Designing an antibody against Schistosoma charged multivesicular body protein 1a

The binder, an antibody Fv, covers a helical surface of charged multivesicular body protein 1a from Schistosoma, where hydrophobic side chains lie among charged ones. Structures and outcomes here are modeled predictions, not measurements.

Target sequence: MFGNRTDKLQDSLIQLRISAKQVMRFSEKAARESEVQKQKLKKALTSGNIECGRIYAENAIRKQKESTNYLRMASRFDAVQSRVQTALTMNQVYFYRHCNFRW

Starting antibody: VH: QVQLVQSGAEVKKPGASVKVSCKASGYTFTDHKMNWVRQAPGQGLEWIGWIFPPSGTTKYNEKFKGRVTMTRDTSISTAYMELSRLRSDDTAVYYCATEEVEEESGLEYWGQGTLVTVSS VL: DIQMTQSPSSLSASVGDRVTITCKASQNILSYLAWFQQKPGKAPKALIYSASNLQSGVPSRFSGSGSGTDFTLTISSLQPEDFATYYCQQDLFFPYTFGQGTKLEIK

Numbering is sequential along each chain. Antibody residues are marked heavy or light, and unmarked residues belong to the target. Initially, the light chain covers L13, I14, R17 and I18, while the heavy chain forms salt bridges with K21, R25, E28, R32 and D78. Each round alters the incumbent, the leading design at that point.

What happens with light L30I + L92T? Predicted binding is far weaker. Light L30 lay against I14, and light L92 touched R17 and made a backbone hydrogen bond with it. Both replacements branch nearer the backbone and may fit poorly, but the variant has no reliable pose to inspect.

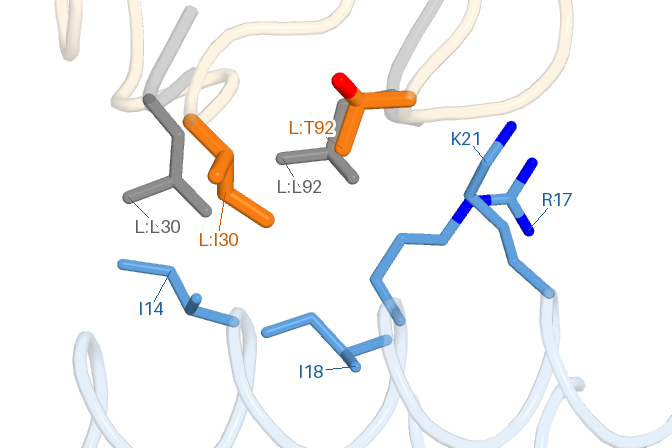
Light L30I + L92T near target I14, R17, I18 and K21, with old side chains gray, new ones orange and target residues blue. Dashes in these pictures mark polar contacts in a single prediction; the discussion ignores those that don't recur across predictions.

How does heavy S55F + light D91S fare? It is expected to be a weaker binder. Heavy S55 only grazed A31, whereas the phenylalanine reaches A31, Q64 and S67. Light 91 stays marginally in touch with K21, though losing its negative charge beside that lysine may outweigh the added contact.

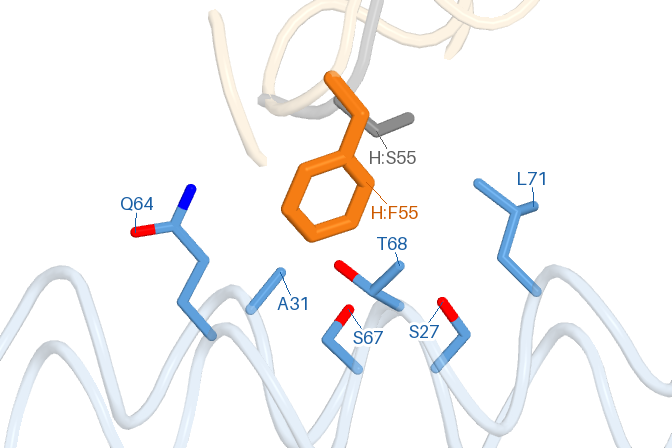
Heavy S55F near target A31, Q64 and S67, with the old binder overlaid on the new pose.

What about heavy V101L + E102L in CDR-H3? The pair is predicted to be severely damaging. The leucines still meet E28 and R32, but both backbone hydrogen bonds to R25 disappear, along with the salt bridge to R32. New contacts elsewhere apparently cannot replace these polar links.

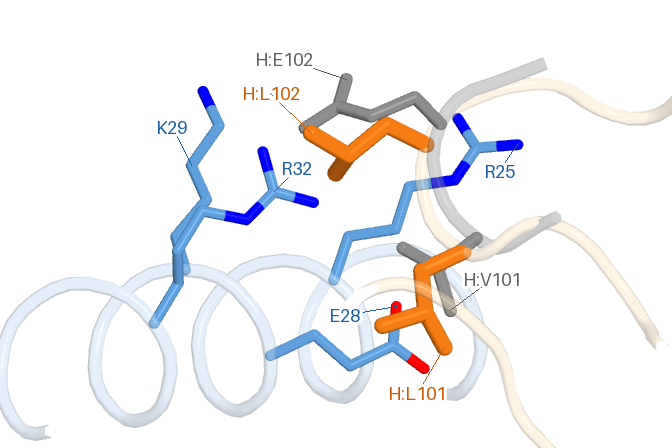
Heavy V101L + E102L near target R25, E28 and R32.

Next, what does light F93W + F94A do? It is predicted to diminish binding. The tryptophan keeps L13, I14 and R17 and adds Q81, but alanine gives up the ring that lay against R17. That lost cover may matter, even though light Y96 gains a hydrogen bond to the arginine.

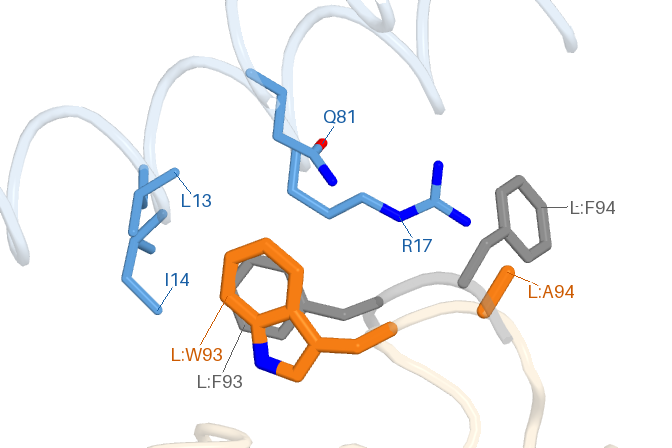
Light F93W + F94A near target L13, I14, R17 and Q81.

Where does heavy T30V + light Y32T land? It is inferior by the score. Heavy 30 remains peripheral, skimming R32 and now E35. Threonine seems too short to reach I18 and K21 as light Y32 did, and the salt bridge from heavy K59 to D78 also goes.

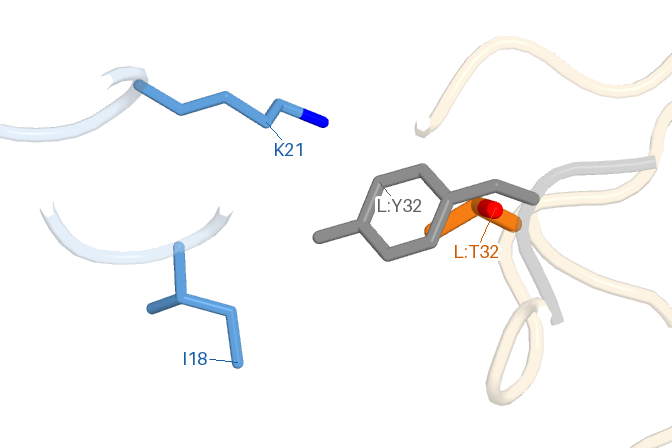
Light Y32T near target I18 and K21.

And heavy F52W + E102D with light L30V + Y32S? These are predicted to be tolerated, with about the same outcome, so the incumbent stays. The tryptophan adds a hydrogen bond to the backbone of E28, the aspartate bridges K29 and R32 but releases R25, and the valine retains I14. Serine loses the tyrosine's packing, so heavy-chain gains may be offsetting light-chain losses.

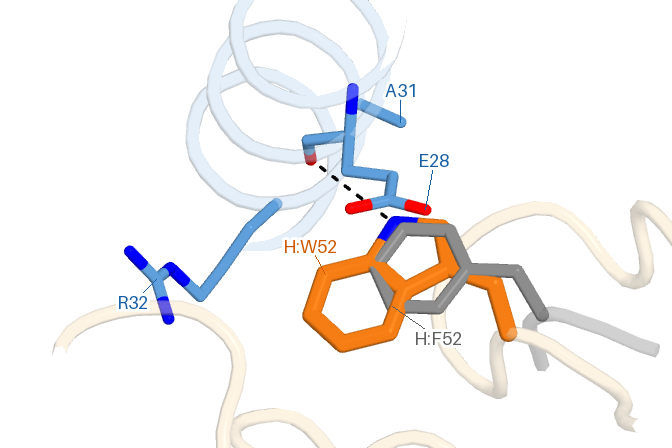
Heavy F52W near target E28, A31 and R32.

What comes of light Y32S + F94W? Predicted binding is weaker. Serine again abandons the packing against I18 and K21, while tryptophan simply preserves contact with R17. Perhaps this time too little compensates for the missing tyrosine.

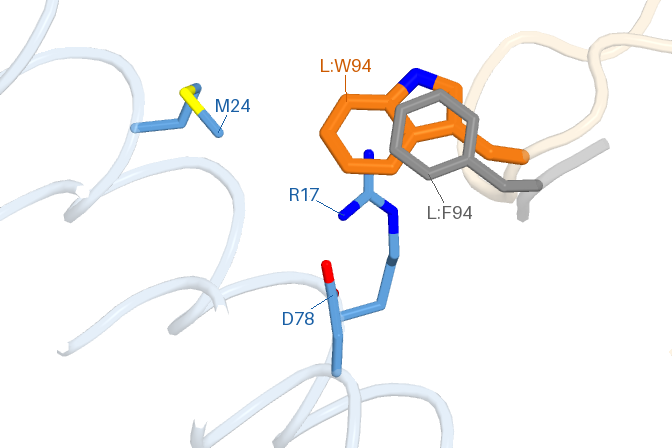
Light F94W near target R17, M24 and D78.

How does heavy K33R + E100D compare? It is predicted to boost binding and becomes the incumbent. Arginine keeps the salt bridge to E28, heavy 100 has no lasting target contact in either form, and heavy W50 now meets M24. Arginine's broader charged group may suit E28, but neither substitution is tested alone.

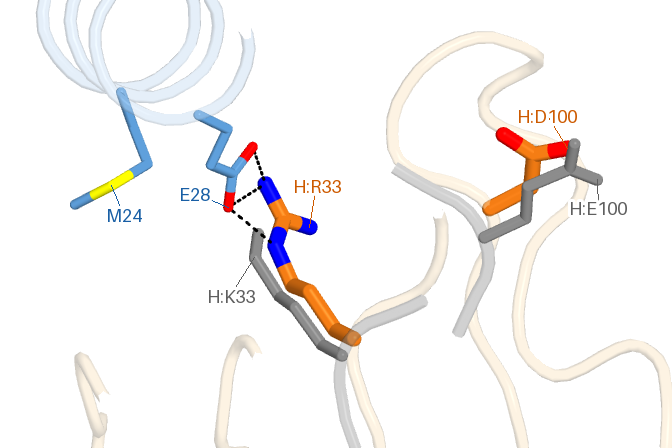
Heavy K33R + E100D near target M24 and E28.

What follows from heavy R33K + P54L + V101W + E104Q? The result is expected to be a much weaker binder. The pose moves: lysine still pairs with E28, leucine adds Q64, and tryptophan trades E28 for R32. Neutral glutamine loses the salt bridge to R25, and heavy E102 loses its bridge to R32, plausibly a costly combination on this basic patch.

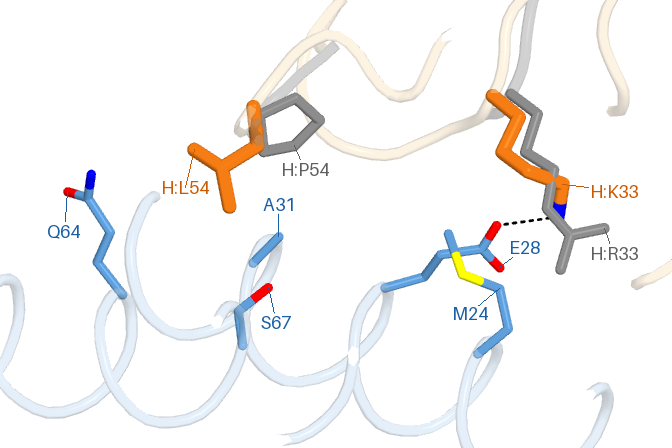
Heavy P54L + R33K near target M24, E28, A31 and Q64, with the old binder overlaid on the new pose.

What of heavy D31E with light L30V + Y32V + L92T? Predicted binding is much weaker. The glutamate touches R32 without the former salt bridge. Both valines lose I18, and threonine keeps the backbone hydrogen bond to R17 but not the packing. Smaller side chains probably leave this stretch of helix poorly covered.

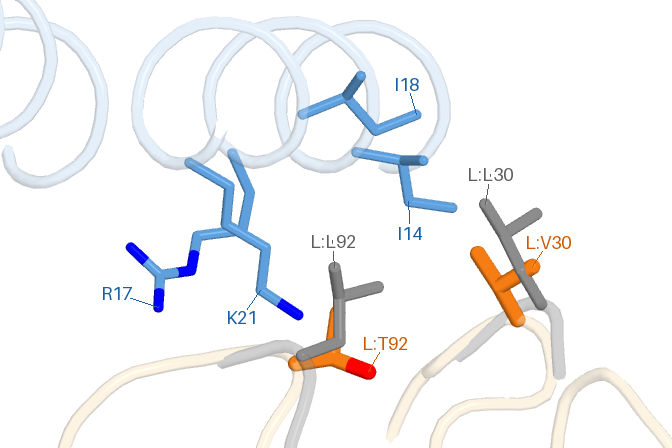
Light L92T + L30V near target I14, R17, I18 and K21.

How about heavy R33Y with light Y32F + L92K + F93Y? The set is predicted to be very damaging, and its placement is uncertain. Tyrosine cannot supply the positive charge that paired with E28, and lysine brings one to a position that faced R17. Either could hurt, as could changing the rings that covered L13, I14 and I18.

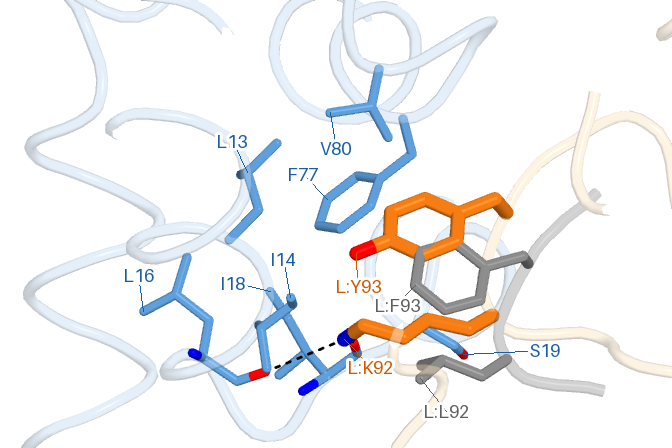
Light L92K + F93Y near target L13, I14 and I18.

What is the effect of heavy W50L + F52Y with light Y32A + D91Y? It is far inferior by the score. Rings that met M24, I18 and K21 are removed, a hydroxyl joins the ring by E28 and R32, and an acid near K21 is lost. Without a dependable pose, blame cannot be apportioned.

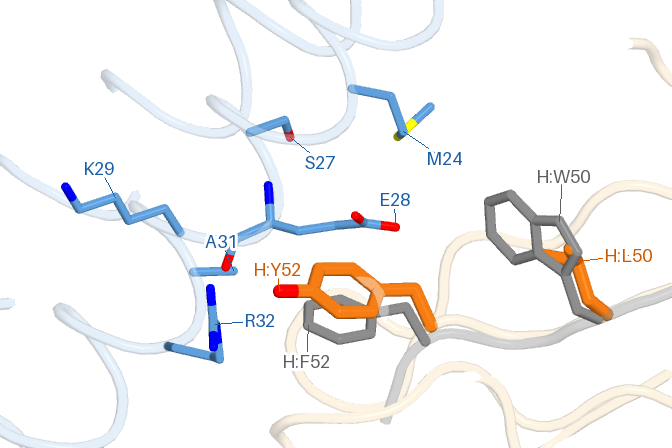
Heavy F52Y + W50L near target M24, E28 and R32, with the variant overlaid on the earlier design's pose.

Where does heavy R33M + F52Y + S55P with light F94P lead? Predicted binding is far weaker, with no trustworthy pose. Methionine cannot form the salt bridge to E28, and light 94 loses its aromatic ring beside R17. The prolines may also distort their loops.

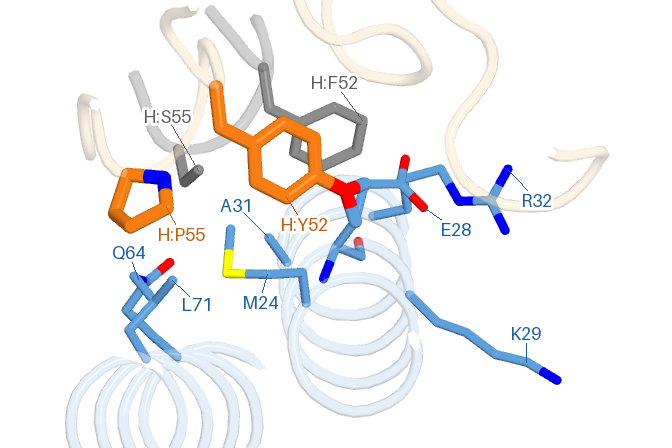
Heavy F52Y + S55P near target E28, A31 and R32.

What happens under heavy D31N + T57F + V101L with light L92T? The combination is predicted to diminish binding sharply. It removes a charge facing R32, enlarges the side chains against L71 and E28, and shortens the one against R17. Crowding is possible, but the pose is too doubtful to confirm it.

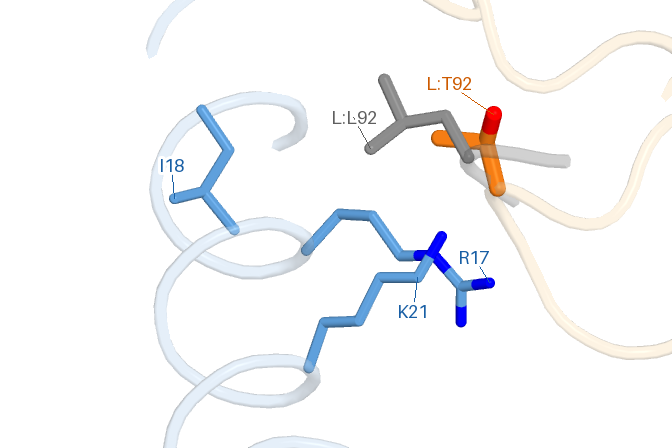
Light L92T near target R17, I18 and K21.

And light N28L + Y32R? This is expected to be a far weaker binder, again without a convincing pose. Light N28 rested against I14, and light Y32 against I18 and K21. An arginine in the tyrosine's place might be repelled by K21.

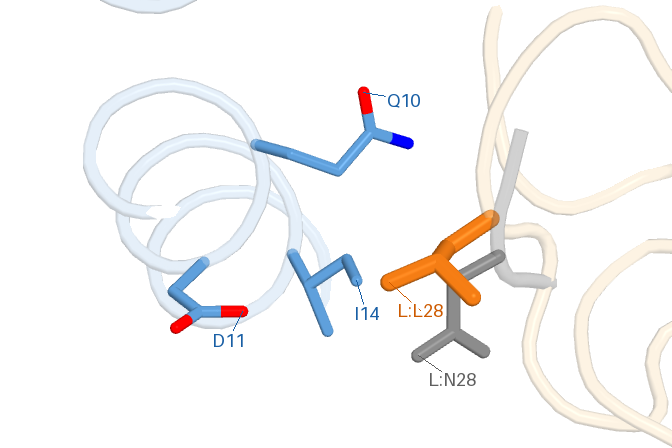
Light N28L near target Q10, D11 and I14.

What does heavy T57V + V101T bring? Predicted binding is stronger, and both substitutions enter the incumbent. Each swap preserves size while plausibly matching its surroundings better: valine offers a nonpolar surface to L71, and threonine hydrogen-bonds to E28. A backbone hydrogen bond to R25 also returns, and heavy D31 gains one with R32.

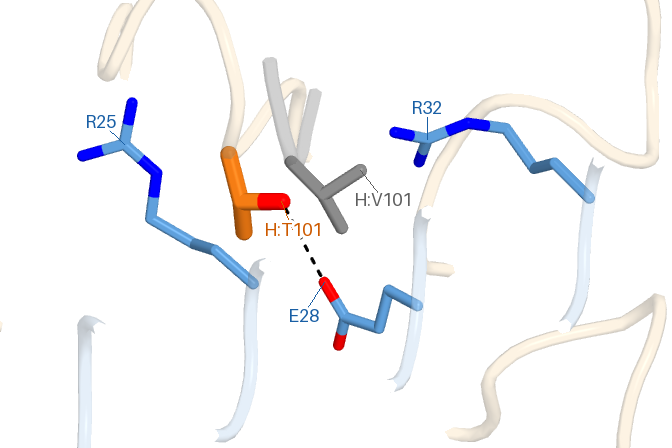
Heavy V101T near target R25, E28 and R32.

How does heavy D31G + P54A with light F94Y + Y96W turn out? It is predicted to be advantageous and is carried forward. Glycine keeps the backbone hydrogen bond to R32, while heavy T28 and H32 now settle against that arginine, perhaps using the freed space. Alanine loosens contact with A31, tyrosine stays against R17, and light 96 still makes no sustained target contact. Heavy T101 loses its hydrogen bond to E28, so the contacts only partly explain the gain.

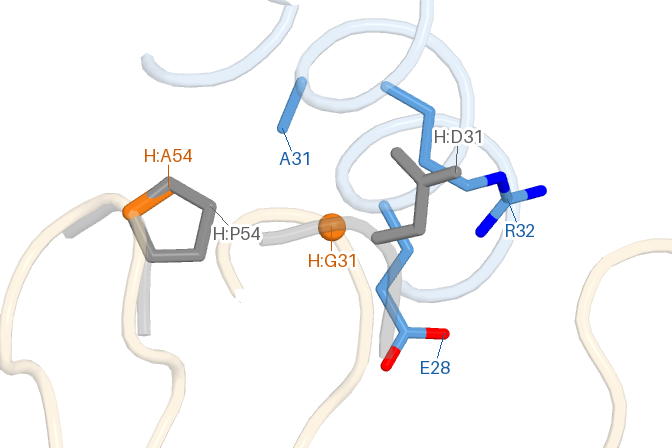
Heavy D31G + P54A near target E28, A31 and R32, with the old binder overlaid on the new pose.

The best design overall carries heavy D31G + K33R + P54A + T57V + E100D + V101T and light F94Y + Y96W. Its predicted binding is far stronger than the starting antibody's, and its interface is modeled with confidence.

Final antibody: VH: QVQLVQSGAEVKKPGASVKVSCKASGYTFTGHRMNWVRQAPGQGLEWIGWIFPASGVTKYNEKFKGRVTMTRDTSISTAYMELSRLRSDDTAVYYCATEDTEEESGLEYWGQGTLVTVSS VL: DIQMTQSPSSLSASVGDRVTITCKASQNILSYLAWFQQKPGKAPKALIYSASNLQSGVPSRFSGSGSGTDFTLTISSLQPEDFATYYCQQDLFYPWTFGQGTKLEIK

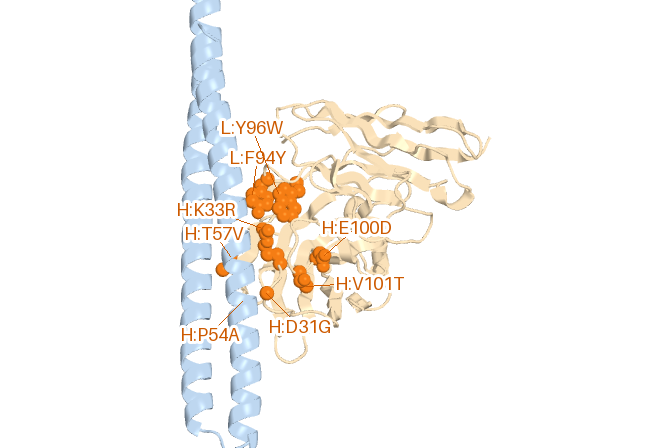
The final complex, with the target pale blue, the binder pale orange and side chains that differ from the start as orange spheres.

What, then, does this target want? The predictions favor complementary charges along the helix: arginine at heavy 33 for E28, and acids at heavy 102, heavy 104 and light 91 for R32, R25 and K21. Heavy E99 sits close to E28, a like-charge pairing that no round tests.

They also favor hydrophobic and aromatic cover. Light L30, Y32, L92, F93 and Y94 span L13, I14, R17, I18 and K21, while heavy F52 lies across M24, S27, E28, A31 and L71, with heavy V57 also against L71. Small side chains appear to suit heavy 31 and 101.

The predictions discourage neutralizing those charged partners, enlarging heavy 101, shortening light 92 or removing the ring at light 94. Shrinking light Y32 is tolerated in only one combination. Because every round combines substitutions, these preferences for individual positions remain inferences.